A nanobody at the surface of maleate isomerase

A lone arginine stood out at this site, a long, positively charged side chain on a helix that also displayed serines, alanines and acidic or aliphatic neighbours. It belonged to maleate isomerase from Pseudomonadota, the target of a nanobody whose mutations were each tried on the best design so far, called the template. All structures, and all gains, losses and ties reported here, were computed rather than measured.

The target sequence was: MTIHSLHDTTPLLVNREGLSFDIDNGIGTLANLGLLVLRTDQTIEDEFRFALPSSDVALYEARLYSDVEITPANLMKMSDEIPGTVGLLPDVAFDVIGFACTSGSLVIGEDRIAERVHEVLPSVKVTNPVTAVRAAMEALGARRMALLTPYMPEINHSLRASLMARGMDIPVMGSFHEPDDNRVARITPVSIERAILELGSSDECDAVFVSCTSMRVARIVEQVEAKLGKPVTSSNHALAWHMLRLAGYSQPMPGLGQLFTLPGG

The starting nanobody was: QVQLVQSGGGLVQAGGSLRLSCAASVRDLIIFSMGWYRQAPGKQRELVADILREGITAYADSGKGRFTISRDNAKNTVYLQMNRLKPEDTAVYYCHAIWNISHQKSAWGQGTQVTVSS

This is the structural model for those sequences.
Amino acid sequence: MTIHSLHDTTPLLVNREGLSFDIDNGIGTLANLGLLVLRTDQTIEDEFRFALPSSDVALYEARLYSDVEITPANLMKMSDEIPGTVGLLPDVAFDVIGFACTSGSLVIGEDRIAERVHEVLPSVKVTNPVTAVRAAMEALGARRMALLTPYMPEINHSLRASLMARGMDIPVMGSFHEPDDNRVARITPVSIERAILELGSSDECDAVFVSCTSMRVARIVEQVEAKLGKPVTSSNHALAWHMLRLAGYSQPMPGLGQLFTLPGG
Amino acid sequence: QVQLVQSGGGLVQAGGSLRLSCAASVRDLIIFSMGWYRQAPGKQRELVADILREGITAYADSGKGRFTISRDNAKNTVYLQMNRLKPEDTAVYYCHAIWNISHQKSAWGQGTQVTVSS
Repeated sequence: MTIHSLHDTTPLLVNREGLSFDIDNGIGTLANLGLLVLRTDQTIEDEFRFALPSSDVALYEARLYSDVEITPANLMKMSDEIPGTVGLLPDVAFDVIGFACTSGSLVIGEDRIAERVHEVLPSVKVTNPVTAVRAAMEALGARRMALLTPYMPEINHSLRASLMARGMDIPVMGSFHEPDDNRVARITPVSIERAILELGSSDECDAVFVSCTSMRVARIVEQVEAKLGKPVTSSNHALAWHMLRLAGYSQPMPGLGQLFTLPGG
Repeated sequence: QVQLVQSGGGLVQAGGSLRLSCAASVRDLIIFSMGWYRQAPGKQRELVADILREGITAYADSGKGRFTISRDNAKNTVYLQMNRLKPEDTAVYYCHAIWNISHQKSAWGQGTQVTVSS
């Protein structure tokens, strides 16, 4: 008995179940990296695509909920979401988890973020942009930073104070004063380069730090360093470097500036 | 929306003291930092003092040693104790609070006049 479909369809003429196969180790043979990203971030994936070497270093990510409505982010609210967000990552042996929010790292605290991740992945190494930039400056031998941000002046003063409280000396600061997150993600690399050169030329600093995961920096670091003669990094660039180093990937990488030639800590 | 309500200020003779207060309209909001800015006639608004939630402070040079900032996290209230006031401290003083840096969520108080007479 043949059952005809209402639409003409090709009959199944060949079906070969149980095809033979072999198994290998998949992607991430050198490292498995997990990244917790703000749901509003439009930039970090492209920055990491440039900064990571190959599929031998696998990247998996999950997005943190962020309420932008009238109820501003609560310290405990974002911290409370970390374990659940980690739980959305695939069941692989993670080497490193990165918490990709500079301001969240300052509010929650670097140690507290690691504790929340360890509730789900007790043995994984944990980093964030604040921990990463501090490690980057130590590796670079840089002591006095110029800080570039997109933020309004009052935001910058508080951010600078918070970074200095965490051991970073910031005698030089500049900002684009762009209050709109979407416009920040669209600030051109040429504009960012020009600002880095202007700030970094000061004798009062020996490195430049671009603080904001929405700014496109990783692709221009090498060329800007060549013009400036000083190290340059960003929230995304330092985070990617630190995650690689914590995962045991210490091979120097061309095209990513001075920091990516260093073994890290 | 978060509203900042300021109190304190007024007229004082040089060498005198004033205490400014600023309370946020919501109590359950975790505020990253609170601070004080001032603006004298014909000048730009400038930082006076800032205090992070964990109590870490920063002071502008003009008030360092004379001004003390503090906050009560349970009340979301910030205070500025100003001692040994000088005529150059005359300005409108504004409270500022930040609860999200990445999205630049912040608010300003209405301003409080401080006048220091010689």

Residues are numbered sequentially along each chain, not by an antibody scheme, and every mutation is in the binder. At the start, the target's arginine, R166, formed a salt bridge with E54 of CDR2. The framework leaned on target E154 and H157, CDR1 lay near target P72 and V107, and CDR3 reached target Y151 and D181.

The first design combined F32G, L52R and N100D, and its predicted affinity sank below the template's. F32 in CDR1 had packed against target L106, V107 and S158, and L52 in CDR2 against target S162, while N100 in CDR3 had no stable partner. The variant could not be placed reliably on the target. Losing two hydrophobic side chains was a plausible cause, but the mutations could not be judged separately.

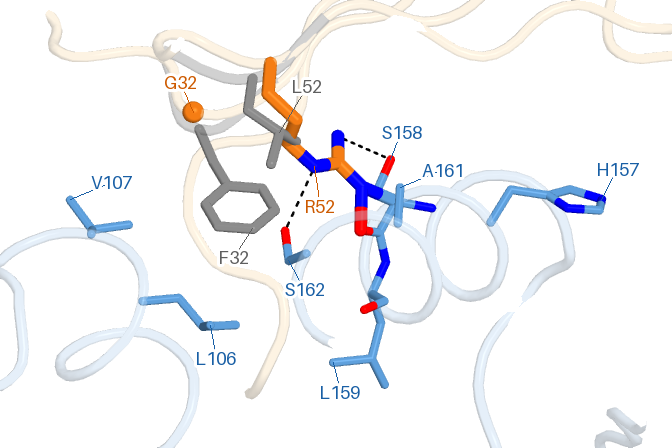
L52R and F32G near target L106, V107, S158 and S162, with old side chains in gray, new ones in orange and target residues in blue. The close-ups each come from a single predicted structure, whose polar contacts are dashed; the text follows the consensus of the predictions, so the two can differ.

Carrying S102F, the binder was predicted to attach about as firmly as before. This CDR3 serine had hydrogen-bonded to target S103, whereas the phenylalanine only grazed target S103 and D181. CDR1 also shifted its contacts from target P72 and N74 toward E69 and I70. The hydrogen bond was apparently dispensable or compensated, and the template was retained.

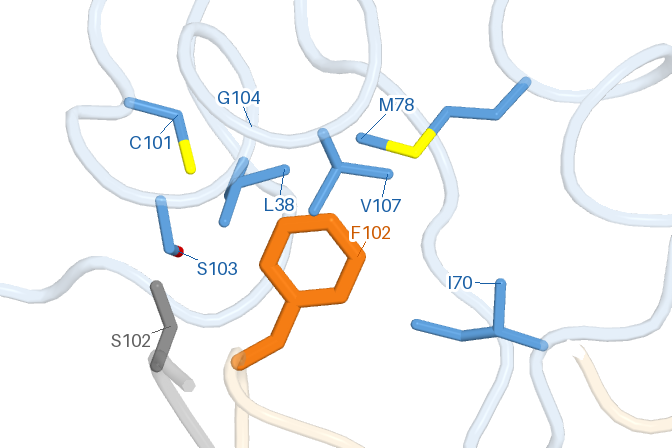
S102F among target L38, C101, S103 and V107.

With D50V, R53I and H103R together, predicted engagement with the target intensified greatly. In CDR2, D50 had hydrogen-bonded to target S158, and V50 packed against it instead. Position 53 made no lasting contact as either residue. In CDR3, H103 had touched target T40 and hydrogen-bonded to D181, while R103 formed salt bridges with target D67 and D181. Valine may have spared the cost of burying a carboxylate, and arginine suited its acidic neighbours, but this design could not apportion the credit. It became the template.

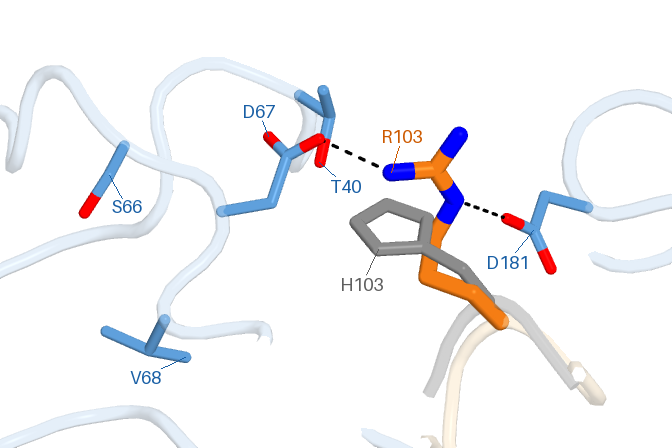
H103R beside target T40, D67, V68 and D181.

After R27N, E54L and S106D, the binder showed a large loss in predicted affinity, and the mutations were dropped. R27 in CDR1 had no regular partner and S106 in CDR3 only brushed target I155, but E54 had supplied the salt bridge to target R166. Leucine could not replace that charge pairing, which made it a natural suspect. No dependable complex emerged, however, and the other mutations may have contributed.

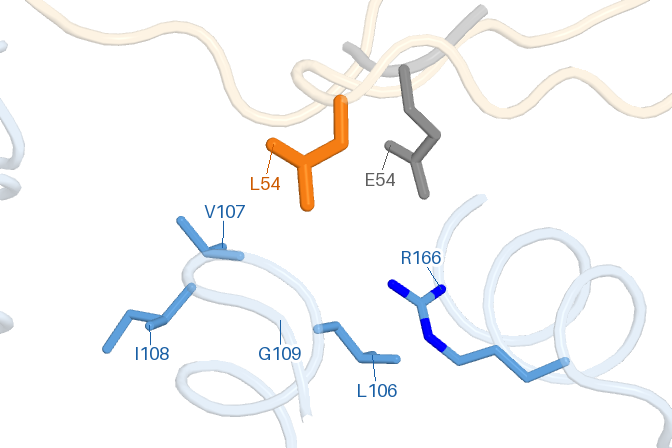
E54L with target L106, V107, I108 and R166.

Modelled affinity after F32S alone was sharply reduced. The phenylalanine had rested on target L106 and V107, whereas serine scarcely reached V107, and the binder's L52 also lost its packing on target S158. A small polar side chain seemed unable to cover this hydrophobic patch, so F32 stayed.

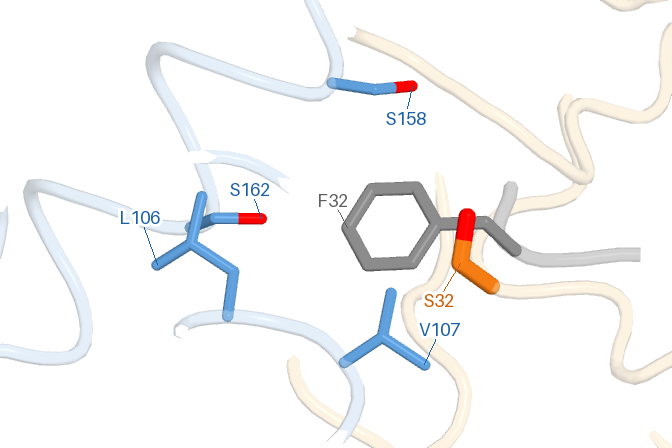
F32S near target L106, V107, S158 and S162.

The predicted affinity of the design with L52I and R103G fell far below the template's. L52 had lain along the target helix at S158, A161 and S162, and R103 had paired with target D67 and D181. Isoleucine branches closer to the backbone than leucine and may have fitted differently, while glycine removed the charged side chain entirely. Without a credible model of the complex, these explanations could not be told apart, and neither mutation was kept.

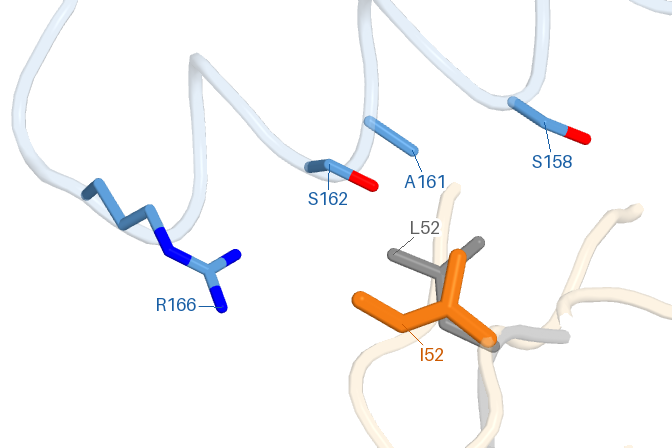
L52I against target S158, A161, S162 and R166.

Carrying I30F and R103H, the binder was expected to attach more firmly. I30 in CDR1 had packed on target I70, T71, P72 and L75, with a backbone-to-backbone hydrogen bond to I70. Phenylalanine preserved all of this and extended to target V107, as suited a larger hydrophobic ring. The restored H103 exchanged the salt bridges for packing on target T40, V68 and D181 and a hydrogen bond to D181. Neither mutation was isolated, but arginine was evidently not required at 103, which suggested that the earlier gain owed much to D50V, R53I or both. This design became the template.

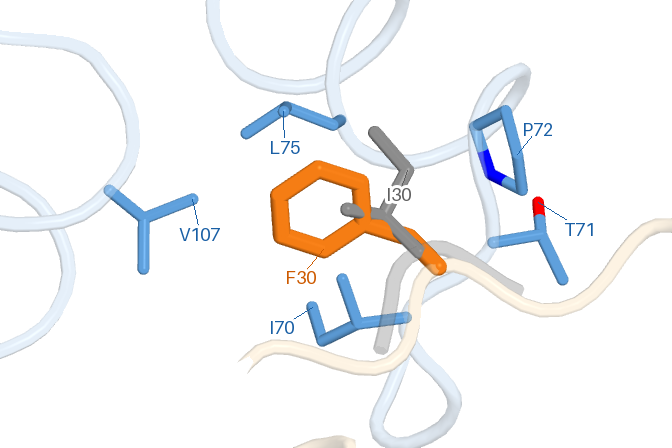
I30F beside target I70, T71, P72, L75 and V107.

With S102G, computed engagement remained roughly steady, and the template stood. Glycine gave up the hydrogen bond to target S103 and made only glancing contact with target S103, Y151 and D181. Since both a bulky ring and the absence of a side chain had been tolerated here, the serine hydroxyl probably contributed little.

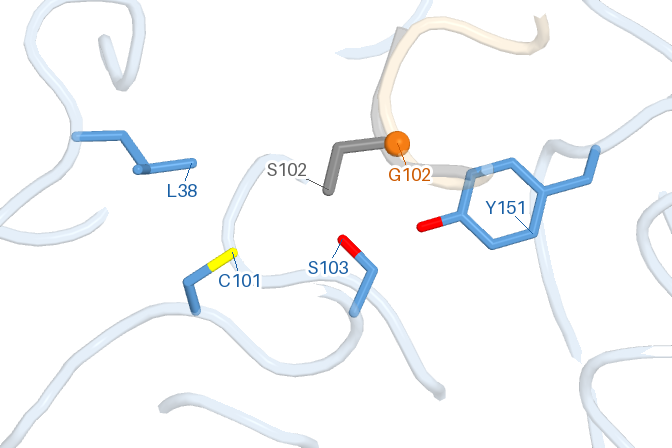
S102G near target L38, C101, S103 and Y151.

After F30L and N100K, the binder showed a steep loss in predicted affinity and no longer settled into a trustworthy orientation. F30 had spanned the target surface from I70 to L75 and V107, and N100 in this template also touched target I70. Leucine may have covered less of that surface, or lysine may have brought a charge too close to it. Both were discarded.

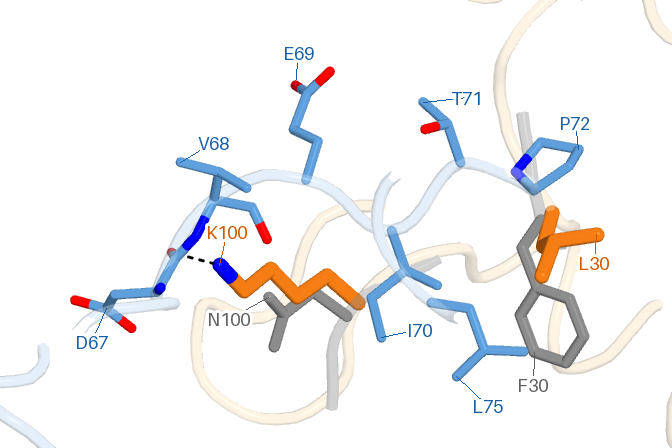
F30L and N100K alongside target V68, E69, I70, P72 and L75.

Predicted affinity after I98T was greatly reduced. I98 in CDR3 had packed on target I155, but threonine made only slight contact with target I155 and S158. The binder's V50 lost its contact with target S158, while F32 picked up S158 and S162. Threonine retains isoleucine's branching but is shorter and polar, so the result pointed to a need for hydrophobic bulk against I155. Isoleucine was retained.

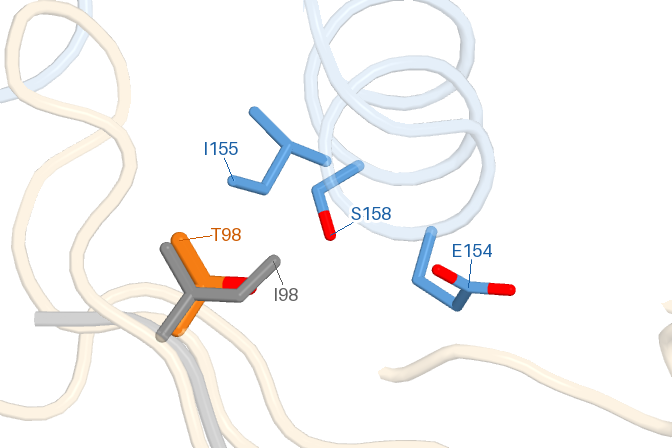
I98T facing target E154, I155 and S158.

The L52S variant's computed affinity dropped well below the template's, and it too was set aside. Leucine had packed on target S158 and S162, whereas serine hardly met S162, and the binder's F30 lost contact with target P72. Although its partners were serines, position 52 appeared to need a side chain that reached and covered the helix, which a short hydroxyl group could not do.

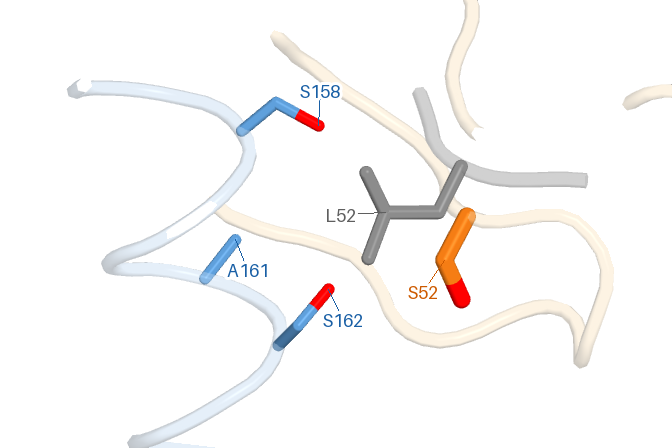
L52S opposite target S158, A161 and S162.

Carrying F32W, the binder was predicted to hold the target more firmly. In this template F32 packed only on target V107, and tryptophan kept that contact while adding target S158 and S162. The larger ring seemed to span the gap between the two helices, enough to outweigh the loss of binder V50's contact with target S158 and binder I101's with target I155. The mutation entered the template.

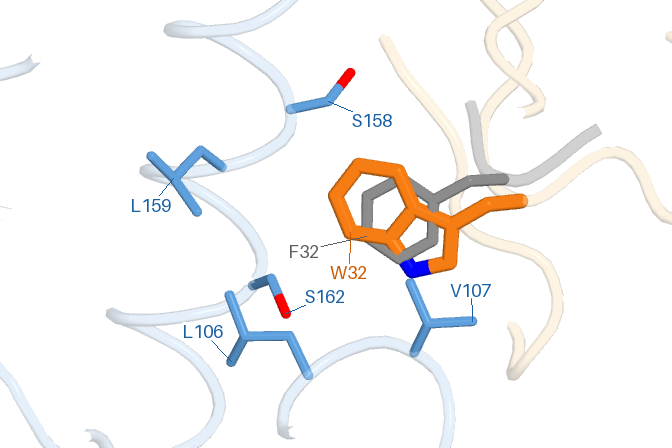
F32W among target L106, V107, S158, L159 and S162.

With W32D, W99I and N100W, modelled engagement faded markedly. Aspartate at 32 still touched target V107 but no longer S158 or S162. In CDR3, positions 99 and 100 had lacked persistent contacts, and now I99 packed on target I70, and W100 on target I70, L75 and M78. The binder's H103 lost its hydrogen bond to target D181. The new packing did not rescue the design, perhaps because a carboxylate had replaced a large ring beside a hydrophobic residue. The template was unchanged.

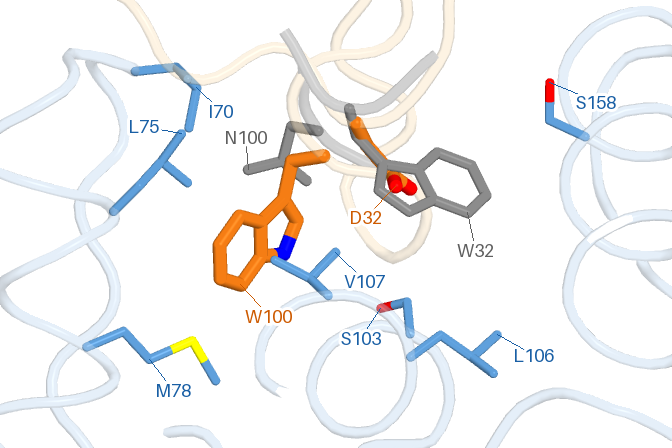
N100W and W32D with target I70, L75, M78, V107 and S158.

After W32H alone, the binder showed a large deficit in predicted affinity relative to the template. Histidine kept contact with target V107 and made a hydrogen bond to S162, but gave up tryptophan's packing on S158 and S162. The binder's L52 also moved from target S158 toward A161. A smaller, more polar ring was apparently a poor substitute for broad nonpolar coverage, even with a hydrogen bond, and W32 remained.

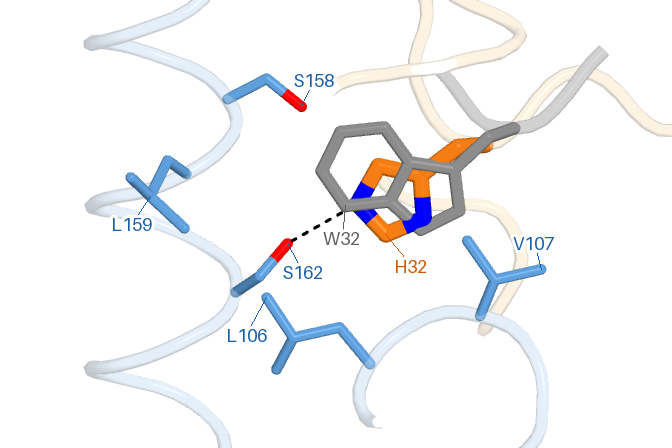
W32H near target L106, V107, S158 and S162.

Computed affinity after F30W and Q104V was much reduced, with no convincing placement on the target. F30 had by then been packing on target L75 and V107. Q104 in CDR3 had packed on target Y151, I155 and P179 while hydrogen-bonding to the backbone of M152 and E178. Valine's side chain could not make those bonds, and tryptophan may have been too large at 30, but their effects were not separated. Neither was adopted.

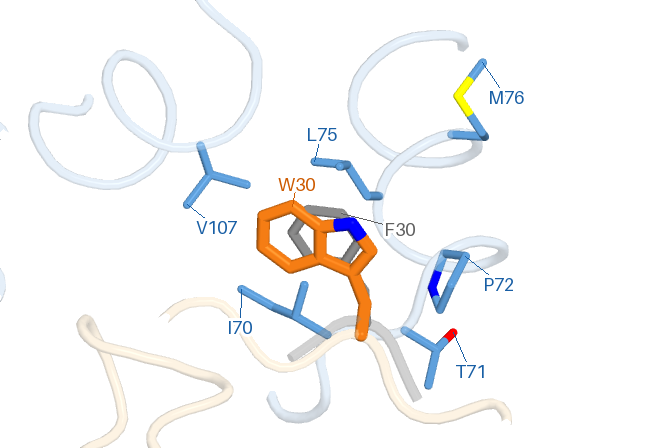
F30W beside target I70, P72, L75, M76 and V107.

The best design overall was the one produced by F32W, which differed from the start by I30F, F32W, D50V and R53I. It was predicted to bind far better than the starting nanobody, with moderate confidence in the modelled interface.

Its sequence was: QVQLVQSGGGLVQAGGSLRLSCAASVRDLFIWSMGWYRQAPGKQRELVAVILIEGITAYADSGKGRFTISRDNAKNTVYLQMNRLKPEDTAVYYCHAIWNISHQKSAWGQGTQVTVSS

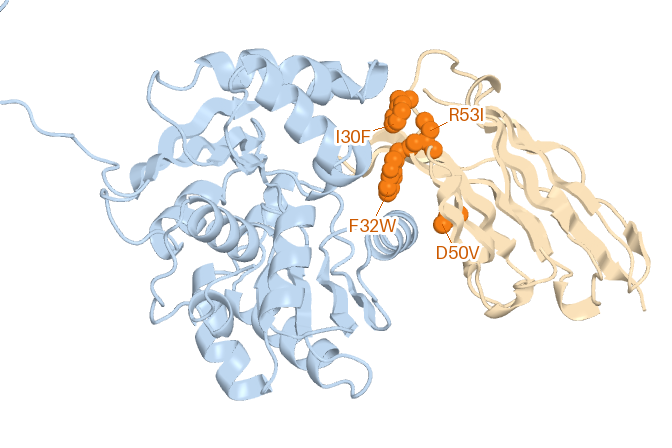
The whole final complex, with the target in pale blue, the binder in pale orange and the side chains that differ from the start as orange spheres.

The predictions favored, above all, nonpolar coverage of the target's helices. Single mutations supported a large aromatic at binder position 32, best of all tryptophan, against target V107, S158 and S162; leucine at 52 against target S158 and S162; and isoleucine at 98 against target I155. Smaller, more polar residues were disfavored at all three, whereas position 102 was permissive.

Less directly, through combined mutations, the predictions favored phenylalanine at 30 against target L75 and V107, and the hydrophobic pair V50 and I53. They also argued for keeping an acid at 54 opposite target R166, histidine or arginine at 103 beside target D181, and glutamine at 104 for its hydrogen bonds to the target backbone. The main thing to avoid, in these models, was trading a well-fitted hydrophobic side chain for a smaller polar one, even when the exchange offered a new hydrogen bond.